# Swapping side chains in an antibody against a VapC family toxin

The target was a type II toxin-antitoxin system VapC family toxin from Chromatiaceae: MSLLDSSGWIEYFAEGPNAERFAPVVDDTSSLLVPTIVLHEVYRWADREGGESAASRSMATMQTGIVIDLDSDLAIASARAARNHRLPTADSIVYASAQSRGAIVWTQDEDFRDLPGVRYFPKVKVKRGA

The starting antibody Fv, numbered sequentially along each chain: VH: EVQLVESGGGLVQPGGSLRLSCAASGFTISNAVMHWVRQAPGKGLEWIGEIAPSLGTTNVHEKFKDRFTISVDKAKNSAYLQMNSLRAEDTAVYYCTREQLGFGRRNGLDVWGQGTLVTVSS VL: DIQLTQSPSSLSASVGDRVTITCRASESILFFGKHRYQWYQQKPGKAPKLLIYAISRLQSGVPSRFSGSGSGTDFTLTISSLQPEDFATYYCQQIGEVITFGQGTKLEIK

Here is the predicted structure of the unmutated complex.
């Protein structure tokens, strides 16, 4: 089981330098967990980058995976993860979601860098221009 | 084999209505974005709009929003274009076409139907 | 809406020639953080056929003599050695909040 966080999804859609590393994770839809907080964050990014058309495409793609709601058990588990690992709220929900299903978190977010069950890929700075 | 087949074109009077159908085979339309594109005789390609069947969300060009509606029937694996208040300038070949989602499939319209002719006679 | 202007509007060339068609956008528009341009070939009485997507990527089954390049607002389609089956009309296409096609370039045999 795999969980791609918002930073990984954004890299995937924008076809950044690490997109190739995330593409196989996205392609294995039967093993891909998608927390609703990740849907929320990617929608906002896609809407900024290309309006409703881009947002709609991102949501259609992401929802081919296994969408995970934030229920009360998971909300409580995420609060414990936030305390235990000093994570921001959204990251704690992502991490707790992965732990609840034995999934590996794939991410470019350094907040996860040193946590067990994480595949961390640092962002590669992309130069703009011709 | 991946295919799209348009149907429902024909001769219609100005002010009339027409519903075009696009039957997909060889893939599930919920894994794609479906588009309608038209081409008037001797003219270029004109995009009408799109639908993401998995969500039911549509994006129709402002030029057509008040007269044209795009829909899907996932059970029939088909997309539709409802055209109302037709005008002579709507005379064209109407194509449905597919945009695949996912990495390596980056917004190209990779499968087209053969088109269906709509003639609006005055 | 963004406008796409192709140059030239028509072109005569011989088999074996190298041909370049340009597409210029009226403004720089990003979609998922990148400029996303496609090229299509259309023969009379036929549906368009995708050749190039995402500026420079070759669609499956398209001969390697076709290539795309560009950045910003200027994009090109190149045919490195023209074949008899390449005489057609070519369209560029951009995606943003709406989809826009260029006006087309008719490539004719000399």
């Amino acid at each position: 089981m795999s969980l791609l966080d918002s930073s990984g999804w954004i890299e995937y859609f924008a076809e950044g330098p690490n997109a190739e590393r995330f593409a196989p994770v996205v392609d294995d839809t039967s093993s891909l967990l998608v927390p609703t907080i990740v849907l929320h964050e990617v929608y906002r990014w896609a809407d900024r980058e290309g309006g409703e058309s881009a947002a709609s495409r991102s949501m259609a793609t992401m929802q081919t995976g296994i969408v995970i709601d934030l229920d009360s058990d998971l909300a409580i588990a995420s609060a414990r993860a936030a305390r235990n690992h000093r994570l921001p709220t959204a990251d704690s929900i992502v991490y707790a979601s992965a732990q609840s299903r034995g999934a590996i978190v794939w991410t470019q977010d350094e907040d996860f860098r040193d946590l067990p069950g994480v595949r961390y890929f640092p962002k590669v700075k992309v130069k703009r221009g011709a | 084999e991946v295919q799209l087949v348009e149907s429902g074109g024909g001769l219609v009077q100005p002010g009339g209505s027409l519903r075009l159908s696009c039957a997909a085979s060889g893939f599930t339309i919920s894994n794609a974005v479906m588009h309608w594109v038209r081409q008037a005789p001797g003219k270029g390609l004109e995009w009408i709009g799109e639908i993401a069947p998995s969500l039911g969300t549509t994006n129709v060009h402002e030029k057509f929003k008040d007269r044209f509606t795009i829909s899907v029937d996932k059970a029939k694996n088909s997309a539709y274009l409802q055209m109302n208040s037709l005008r002579a300038e709507d005379t064209a070949v109407y194509y449905c076409t597919r945009e695949q989602l996912g990495f390596g499939r980056r917004n190209g319209l990779d499968v087209w139907g053969q088109g269906t002719l709509v003639t609006v006679s005055s | 809406d963004i406008q796409l202007t192709q140059s030239p509007s028509s072109l005569s060339a011989s088999v074996g020639d190298r041909v370049t068609i340009t597409c210029r956008a009226s403004e720089s528009i990003l979609f998922f953080g990148k400029h996303r341009y496609q090229w299509y070939q259309q023969k009379p009485g036929k549906a368009p056929k995708l050749l190039i997507y995402a500026i420079s990527r070759l669609q499956s089954g398209v001969p390697s003599r076709f290539s795309g390049s560009g950045s910003g607002t200027d994009f090109t389609l190149t045919i490195s050695s023209l074949q008899p089956e390449d005489f057609a009309t070519y369209y560029c296409q951009q995606i943003g909040e709406v989809i826009t096609f260029g006006q087309g370039t008719k490539l004719e045999i000399k």

All structures here were modelled, so every effect on binding is a prediction rather than a measurement.

## 1. Light 96

We begin with light glycine 96 to serine. Gly96 only grazed target Gly50 and Ser53. Predicted binding was essentially unchanged, and the parent sequence stayed. Serine still just brushed Ser53, apparently adding little.

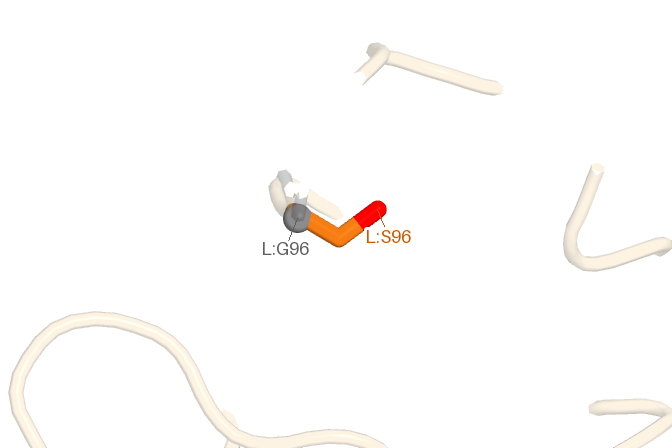
Light glycine 96 to serine, with the old side chain gray, the new one orange, and no target residue (blue in these close-ups) near enough to be drawn. Each close-up shows one of several predicted models, with close polar atoms joined by dashes; the text follows the consensus of the predictions, so the two can differ.

## 2. Heavy 55

Heavy Leu55 lay against target Ser56, Met59 and Ala60, and this mutant changed leucine 55 to methionine. The prediction hardly moved, so leucine remained. Methionine kept only Met59, and heavy Arg106 stopped packing against target Glu15. Those contacts seemed to matter little here.

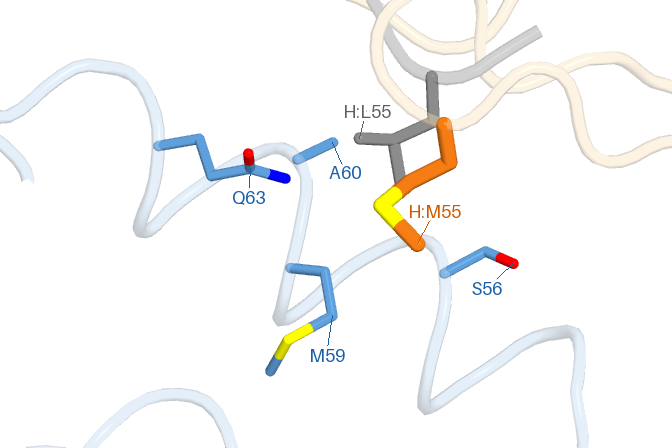
Heavy leucine 55 to methionine, beside target Ser56, Met59, Ala60 and Gln63.

## 3. Light 30 and 31

Two swaps came together: light leucine 30 to tyrosine and phenylalanine 31 to threonine. Leu30 skimmed target Glu49 and Gly50, while Phe31 covered Gly50, Ser53, Ala54 and Arg57. The result was a large predicted loss, with no reliable binding arrangement. Threonine probably could not replace the broad ring, though Tyr30 may share the blame.

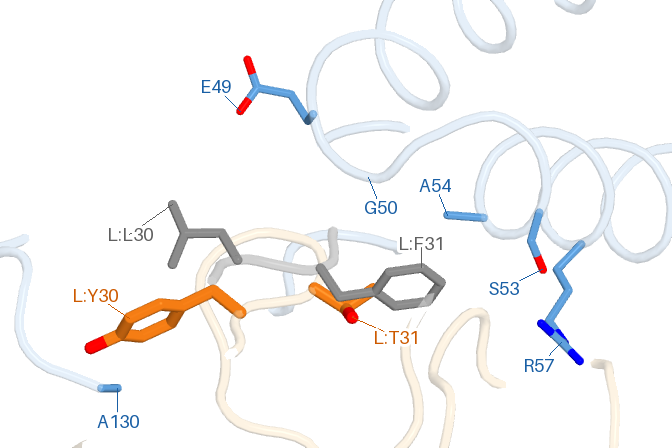
Light leucine 30 to tyrosine and phenylalanine 31 to threonine, near target Glu49, Gly50, Ser53, Ala54 and Arg57.

## 4. Heavy 99, light 30 and 96

This mutant combined heavy glutamate 99 to aspartate, light leucine 30 to histidine and light glycine 96 to tyrosine. Glu99 formed a salt bridge with target Arg57; the other two lightly touched the target around Gly50. A large predicted loss followed, and the complex could not be modelled confidently. Aspartate may have been too short for the bridge, or the new rings too bulky.

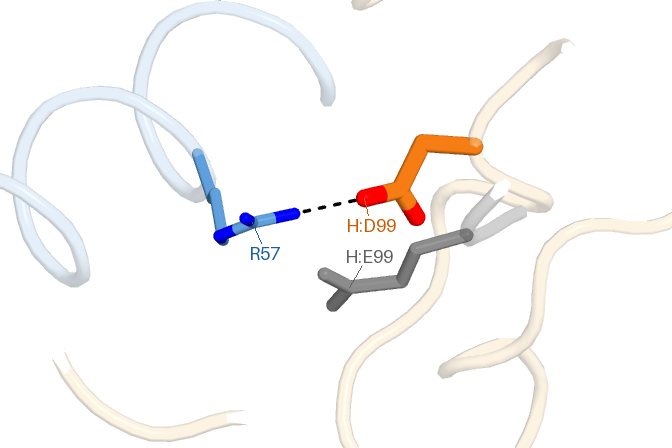
Heavy glutamate 99 to aspartate, beside target Arg57.

## 5. Light 30, 32 and 34

Next came light leucine 30 to isoleucine, phenylalanine 32 to tyrosine and lysine 34 to tyrosine. Leu30 was peripheral, Phe32 nestled among target Phe13, Trp45, Ala54, Arg57 and Ser58, and Lys34 rested on Ala14 and Glu15. The predicted loss was large, leaving no trustworthy pose. Removing a positive charge beside Glu15 was one possible cause, but no swap was isolated.

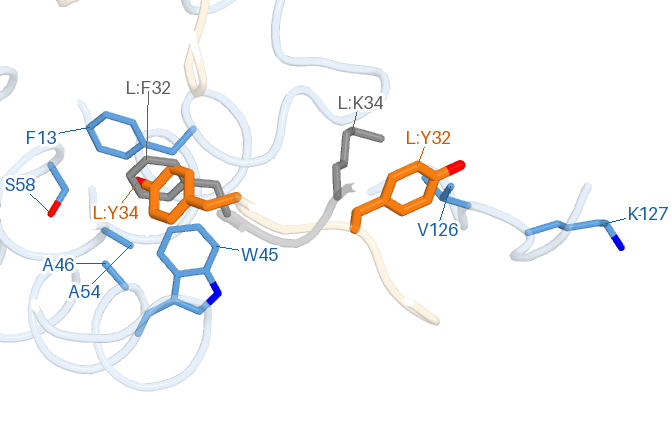
Light phenylalanine 32 and lysine 34 to tyrosine, overlaid on the earlier pose near target Phe13, Trp45, Ala46, Ala54 and Ser58.

## 6. Heavy 54 and light 34

Heavy serine 54 to threonine was paired with light lysine 34 to glutamate. Ser54 brushed target Ala60, and Lys34 met Ala14 and Glu15. This brought a large predicted loss and no dependable pose. An acid beside Glu15 would be expected to repel it, although Thr54 could have contributed.

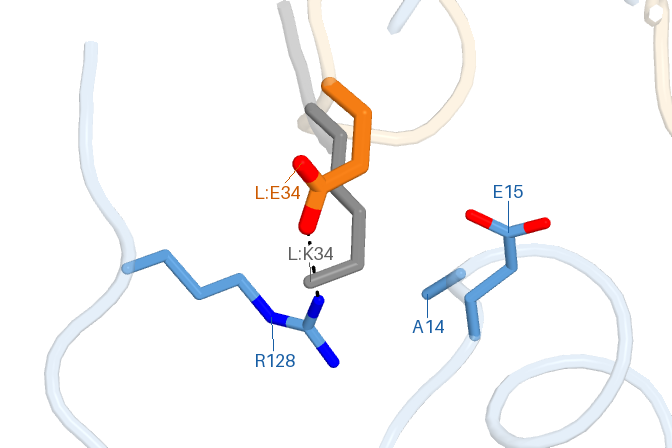
Light lysine 34 to glutamate, near target Ala14, Glu15 and Arg128.

## 7. Heavy 52

Here the swap was heavy alanine 52 to isoleucine, at a position that just reached target Ser56. It gave a predicted gain and became the parent sequence. Isoleucine packed against Ser56 and Arg57, probably filling space that alanine had left. That apparently outweighed losing the hydrogen bonds from heavy Glu50 and Thr57 to target Ser53 and Ser56, and heavy Leu55's contact with target Met59.

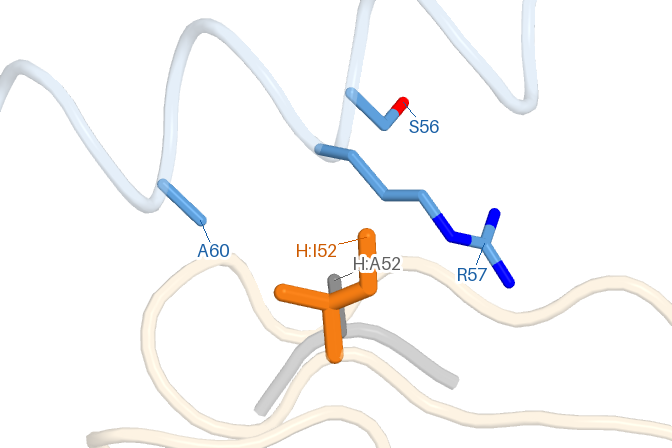
Heavy alanine 52 to isoleucine, beside target Ser56, Arg57 and Ala60.

## 8. Light 33

Light Gly33 made glancing contact with target Glu49 and Gly129. Changing glycine 33 to valine was neutral in the prediction and was not kept. Valine settled against target Ala14 and Glu49, but light Phe31 and Phe32 let go of target Gly50 and Arg57, respectively, suggesting an even trade.

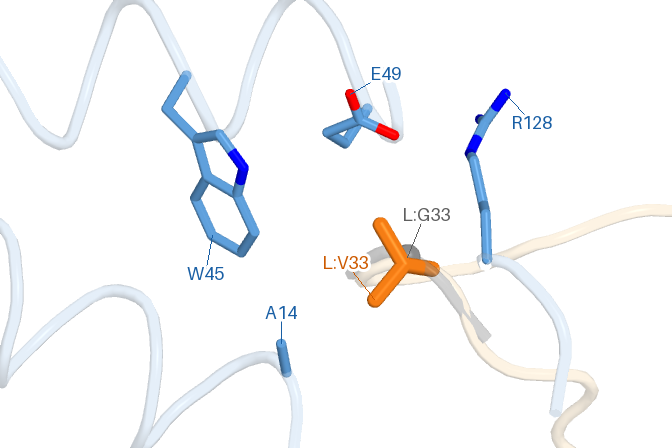
Light glycine 33 to valine, near target Ala14, Trp45, Glu49 and Arg128.

## 9. Heavy 99 and 104

Now take heavy glutamate 99 to methionine with glycine 104 to leucine. Glu99 paired with target Arg57, and Gly104 skimmed Tyr12, Phe13 and Glu15. The mutant showed a predicted loss. Leucine packed against Tyr12 and Glu15, while heavy Phe103 left Tyr12. Methionine touched Arg57 but could not balance its charge, a likely cost.

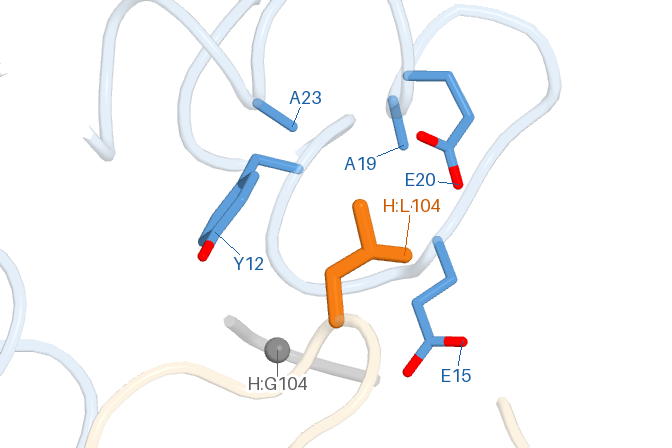
Heavy glycine 104 to leucine, near target Tyr12, Glu15, Ala19, Glu20 and Ala23.

## 10. Heavy 99 and 105

Heavy glutamate 99 to methionine returned, with arginine 105 to proline. Glu99 bridged to target Arg57; Arg105 hydrogen-bonded to Glu15 through backbone and formed a salt bridge with Glu20. The outcome was a predicted loss. Met99 and Pro105 only grazed Arg57 and Glu15, respectively, and heavy Phe103 lost target Tyr12 and Ala23. The missing Arg57 bridge was the common suspect.

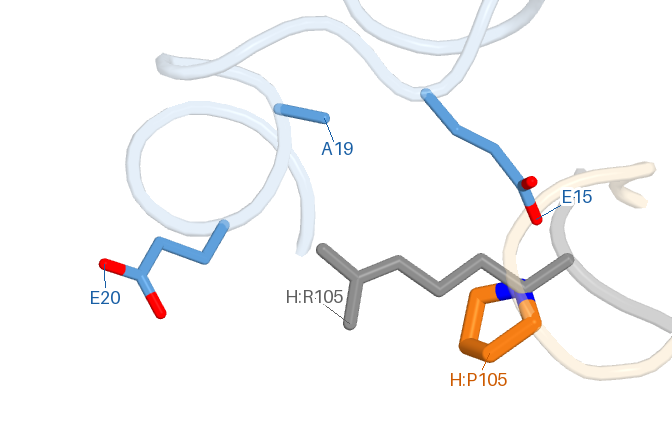
Heavy arginine 105 to proline, near target Glu15, Ala19 and Glu20.

## 11. Heavy 101, light 30 and 33

The swaps were heavy leucine 101 to alanine, light leucine 30 to histidine and light glycine 33 to asparagine. Leu101 pressed against target Arg57 and Ala60, while both light residues brushed Glu49. A large predicted loss resulted. The antibody shifted, and none of the new residues held a consistent contact. Shrinking Leu101 may have removed an anchor, though the light swaps could also have been responsible.

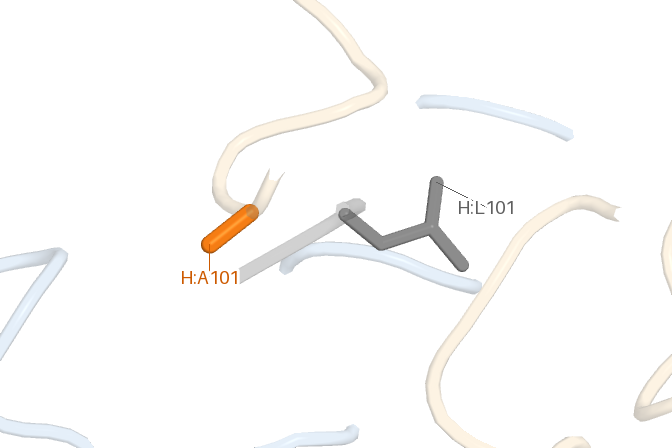
Heavy leucine 101 to alanine, with the old binder overlaid on the new pose and no target residue close enough to draw.

## 12. Heavy 57 and 104

Consider heavy threonine 57 to tyrosine with glycine 104 to isoleucine. Thr57 now only brushed target Ser56, and Gly104 grazed Tyr12, Phe13 and Glu15. The pair produced a predicted gain and entered the parent sequence. Tyr57 spread across target Glu52, Ser53 and Ser56, Ile104 met Tyr12, and heavy Glu50 regained its hydrogen bond to Ser53. Extra packing probably helped, but the credit could not be divided.

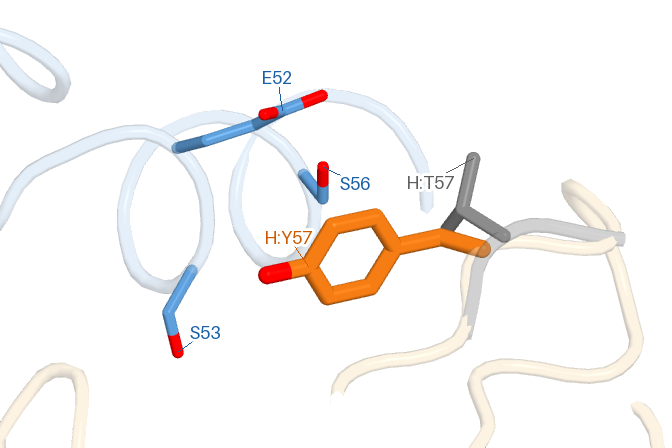
Heavy threonine 57 to tyrosine, beside target Glu52, Ser53 and Ser56.

## 13. Light 97

Light Glu97 lay on target Gly51 and hydrogen-bonded to the backbone of Glu52. With glutamate 97 to asparagine, predicted binding held level, and glutamate stayed. Asparagine bonded to the backbone of target Ser53 instead, as did heavy Tyr57. The charge therefore seemed dispensable.

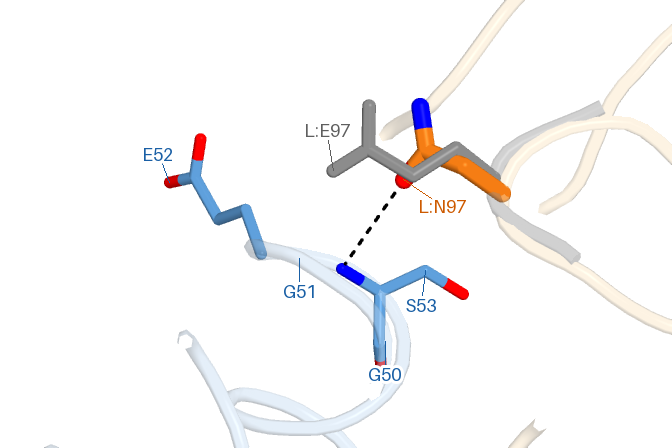
Light glutamate 97 to asparagine, near target Gly50, Gly51, Glu52 and Ser53.

## 14. Heavy 99 and 102

This mutant carried heavy glutamate 99 to leucine and glycine 102 to serine. Glu99 held target Arg57, and Gly102 skimmed Tyr12 and Thr61. There was a predicted loss. Serine only grazed target Tyr12 and Asp27, and leucine packed against Arg57 without a salt bridge. Greasy contact again seemed a poor substitute for charge, even with a new bridge from heavy Arg105 to target Glu20.

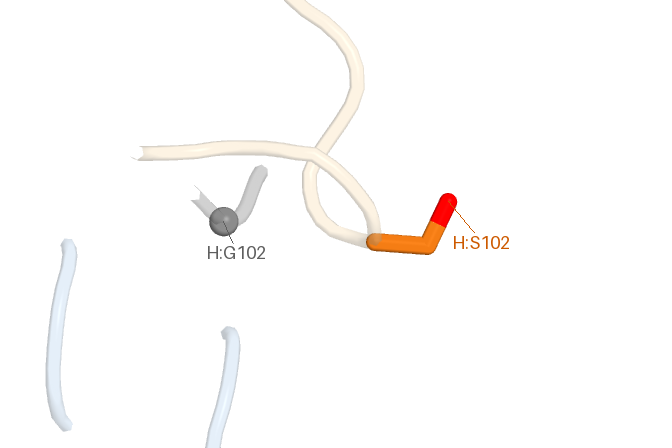
Heavy glycine 102 to serine, with the old binder overlaid on the new pose and no target residue within drawing range.

## 15. Heavy 103 and 105, light 32

Heavy phenylalanine 103 to glycine and arginine 105 to proline joined light phenylalanine 32 to tyrosine. Phe103 lay against target Tyr12, Glu15 and Ala19, Arg105 by now had no stable contact, and Phe32 sat among target Phe13, Trp45, Ala54, Arg57 and Ser58. Together they yielded a predicted gain, and all were carried forward.

Tyr32 packed against target Phe13, Trp45, Ala46 and Ala54, and hydrogen-bonded to Ser58 and the backbones of Glu49, Ala54 and Ser58. Its hydroxyl plausibly suited this partly polar pocket. Gly103 only brushed target Tyr12 and Pro105 stayed clear, but heavy Arg106 now engaged Tyr12 and Glu15, perhaps because the loop was reshaped. Tyr32 and Pro105 had each appeared in a predicted loss, so their companions or the changed parent sequence likely mattered.

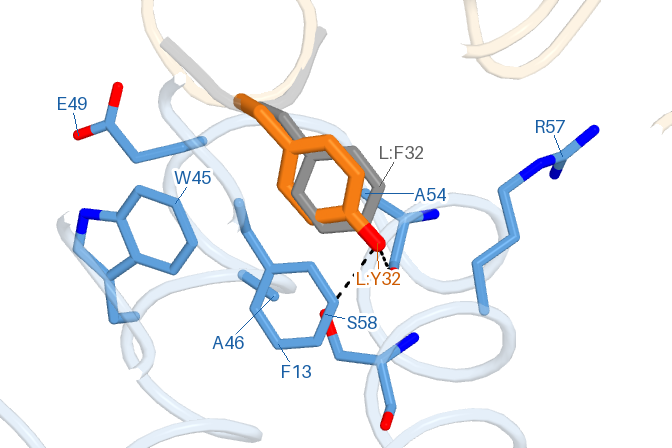
Light phenylalanine 32 to tyrosine, among target Phe13, Trp45, Ala46, Glu49, Ala54, Arg57 and Ser58.

## 16. Light 31 and 35

Light phenylalanine 31 to glutamine came with histidine 35 to isoleucine. Phe31 covered target Gly50, Ser53, Ala54 and Arg57, whereas His35 had no lasting contact. This gave a predicted loss. Glutamine just reached Ala54, isoleucine stayed off the target, and light Tyr32 lost its bonds to the backbones of target Glu49 and Ser58. The ring had probably both covered the helix and steadied its neighbor.

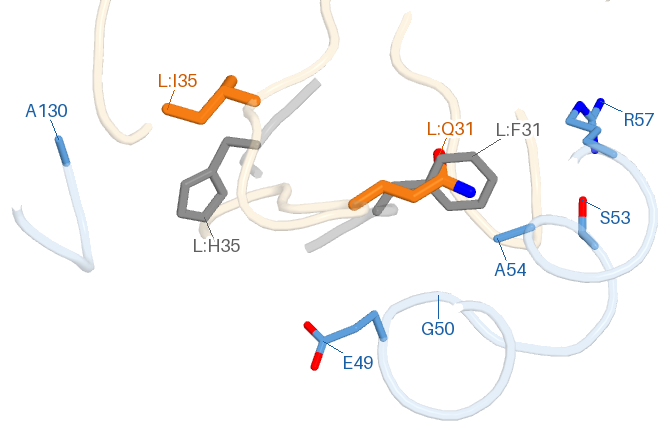
Light phenylalanine 31 to glutamine and histidine 35 to isoleucine, near target Glu49, Gly50, Ser53, Ala54 and Arg57.

## What this target wants

Mutant 15 was the best overall, a large predicted gain over the start, with a confidently modelled interface. It carried heavy Ile52, Tyr57, Gly103, Ile104 and Pro105, and light Tyr32.

Its sequence was: VH: EVQLVESGGGLVQPGGSLRLSCAASGFTISNAVMHWVRQAPGKGLEWIGEIIPSLGYTNVHEKFKDRFTISVDKAKNSAYLQMNSLRAEDTAVYYCTREQLGGIPRNGLDVWGQGTLVTVSS VL: DIQLTQSPSSLSASVGDRVTITCRASESILFYGKHRYQWYQQKPGKAPKLLIYAISRLQSGVPSRFSGSGSGTDFTLTISSLQPEDFATYYCQQIGEVITFGQGTKLEIK

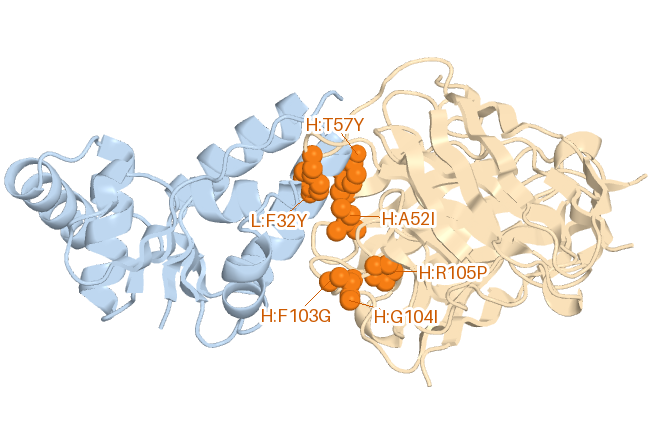
The final complex, with the target pale blue, the binder pale orange and side chains that differ from the start as orange spheres.

The predictions favored surrounding target Arg57 with both charge and packing: salt bridges from heavy Glu50 and Glu99, and hydrophobic side chains at heavy 33, 52 and 101. Along the same helix they favored aromatic rings, with heavy Tyr57 over target Ser53 and Ser56, light Phe31 over Ala54, and light Tyr32 in the pocket by Phe13, Trp45 and Ser58. Around target Tyr12 to Glu15, they favored basic residues that donate hydrogen bonds: heavy Arg106 and light Lys34 and Arg36.

They argued against replacing heavy Glu99 or Leu101, or light Leu30, Phe31 or Lys34, although each was changed only alongside other swaps. Modest changes at heavy 55 and light 33, 96 and 97 made little predicted difference.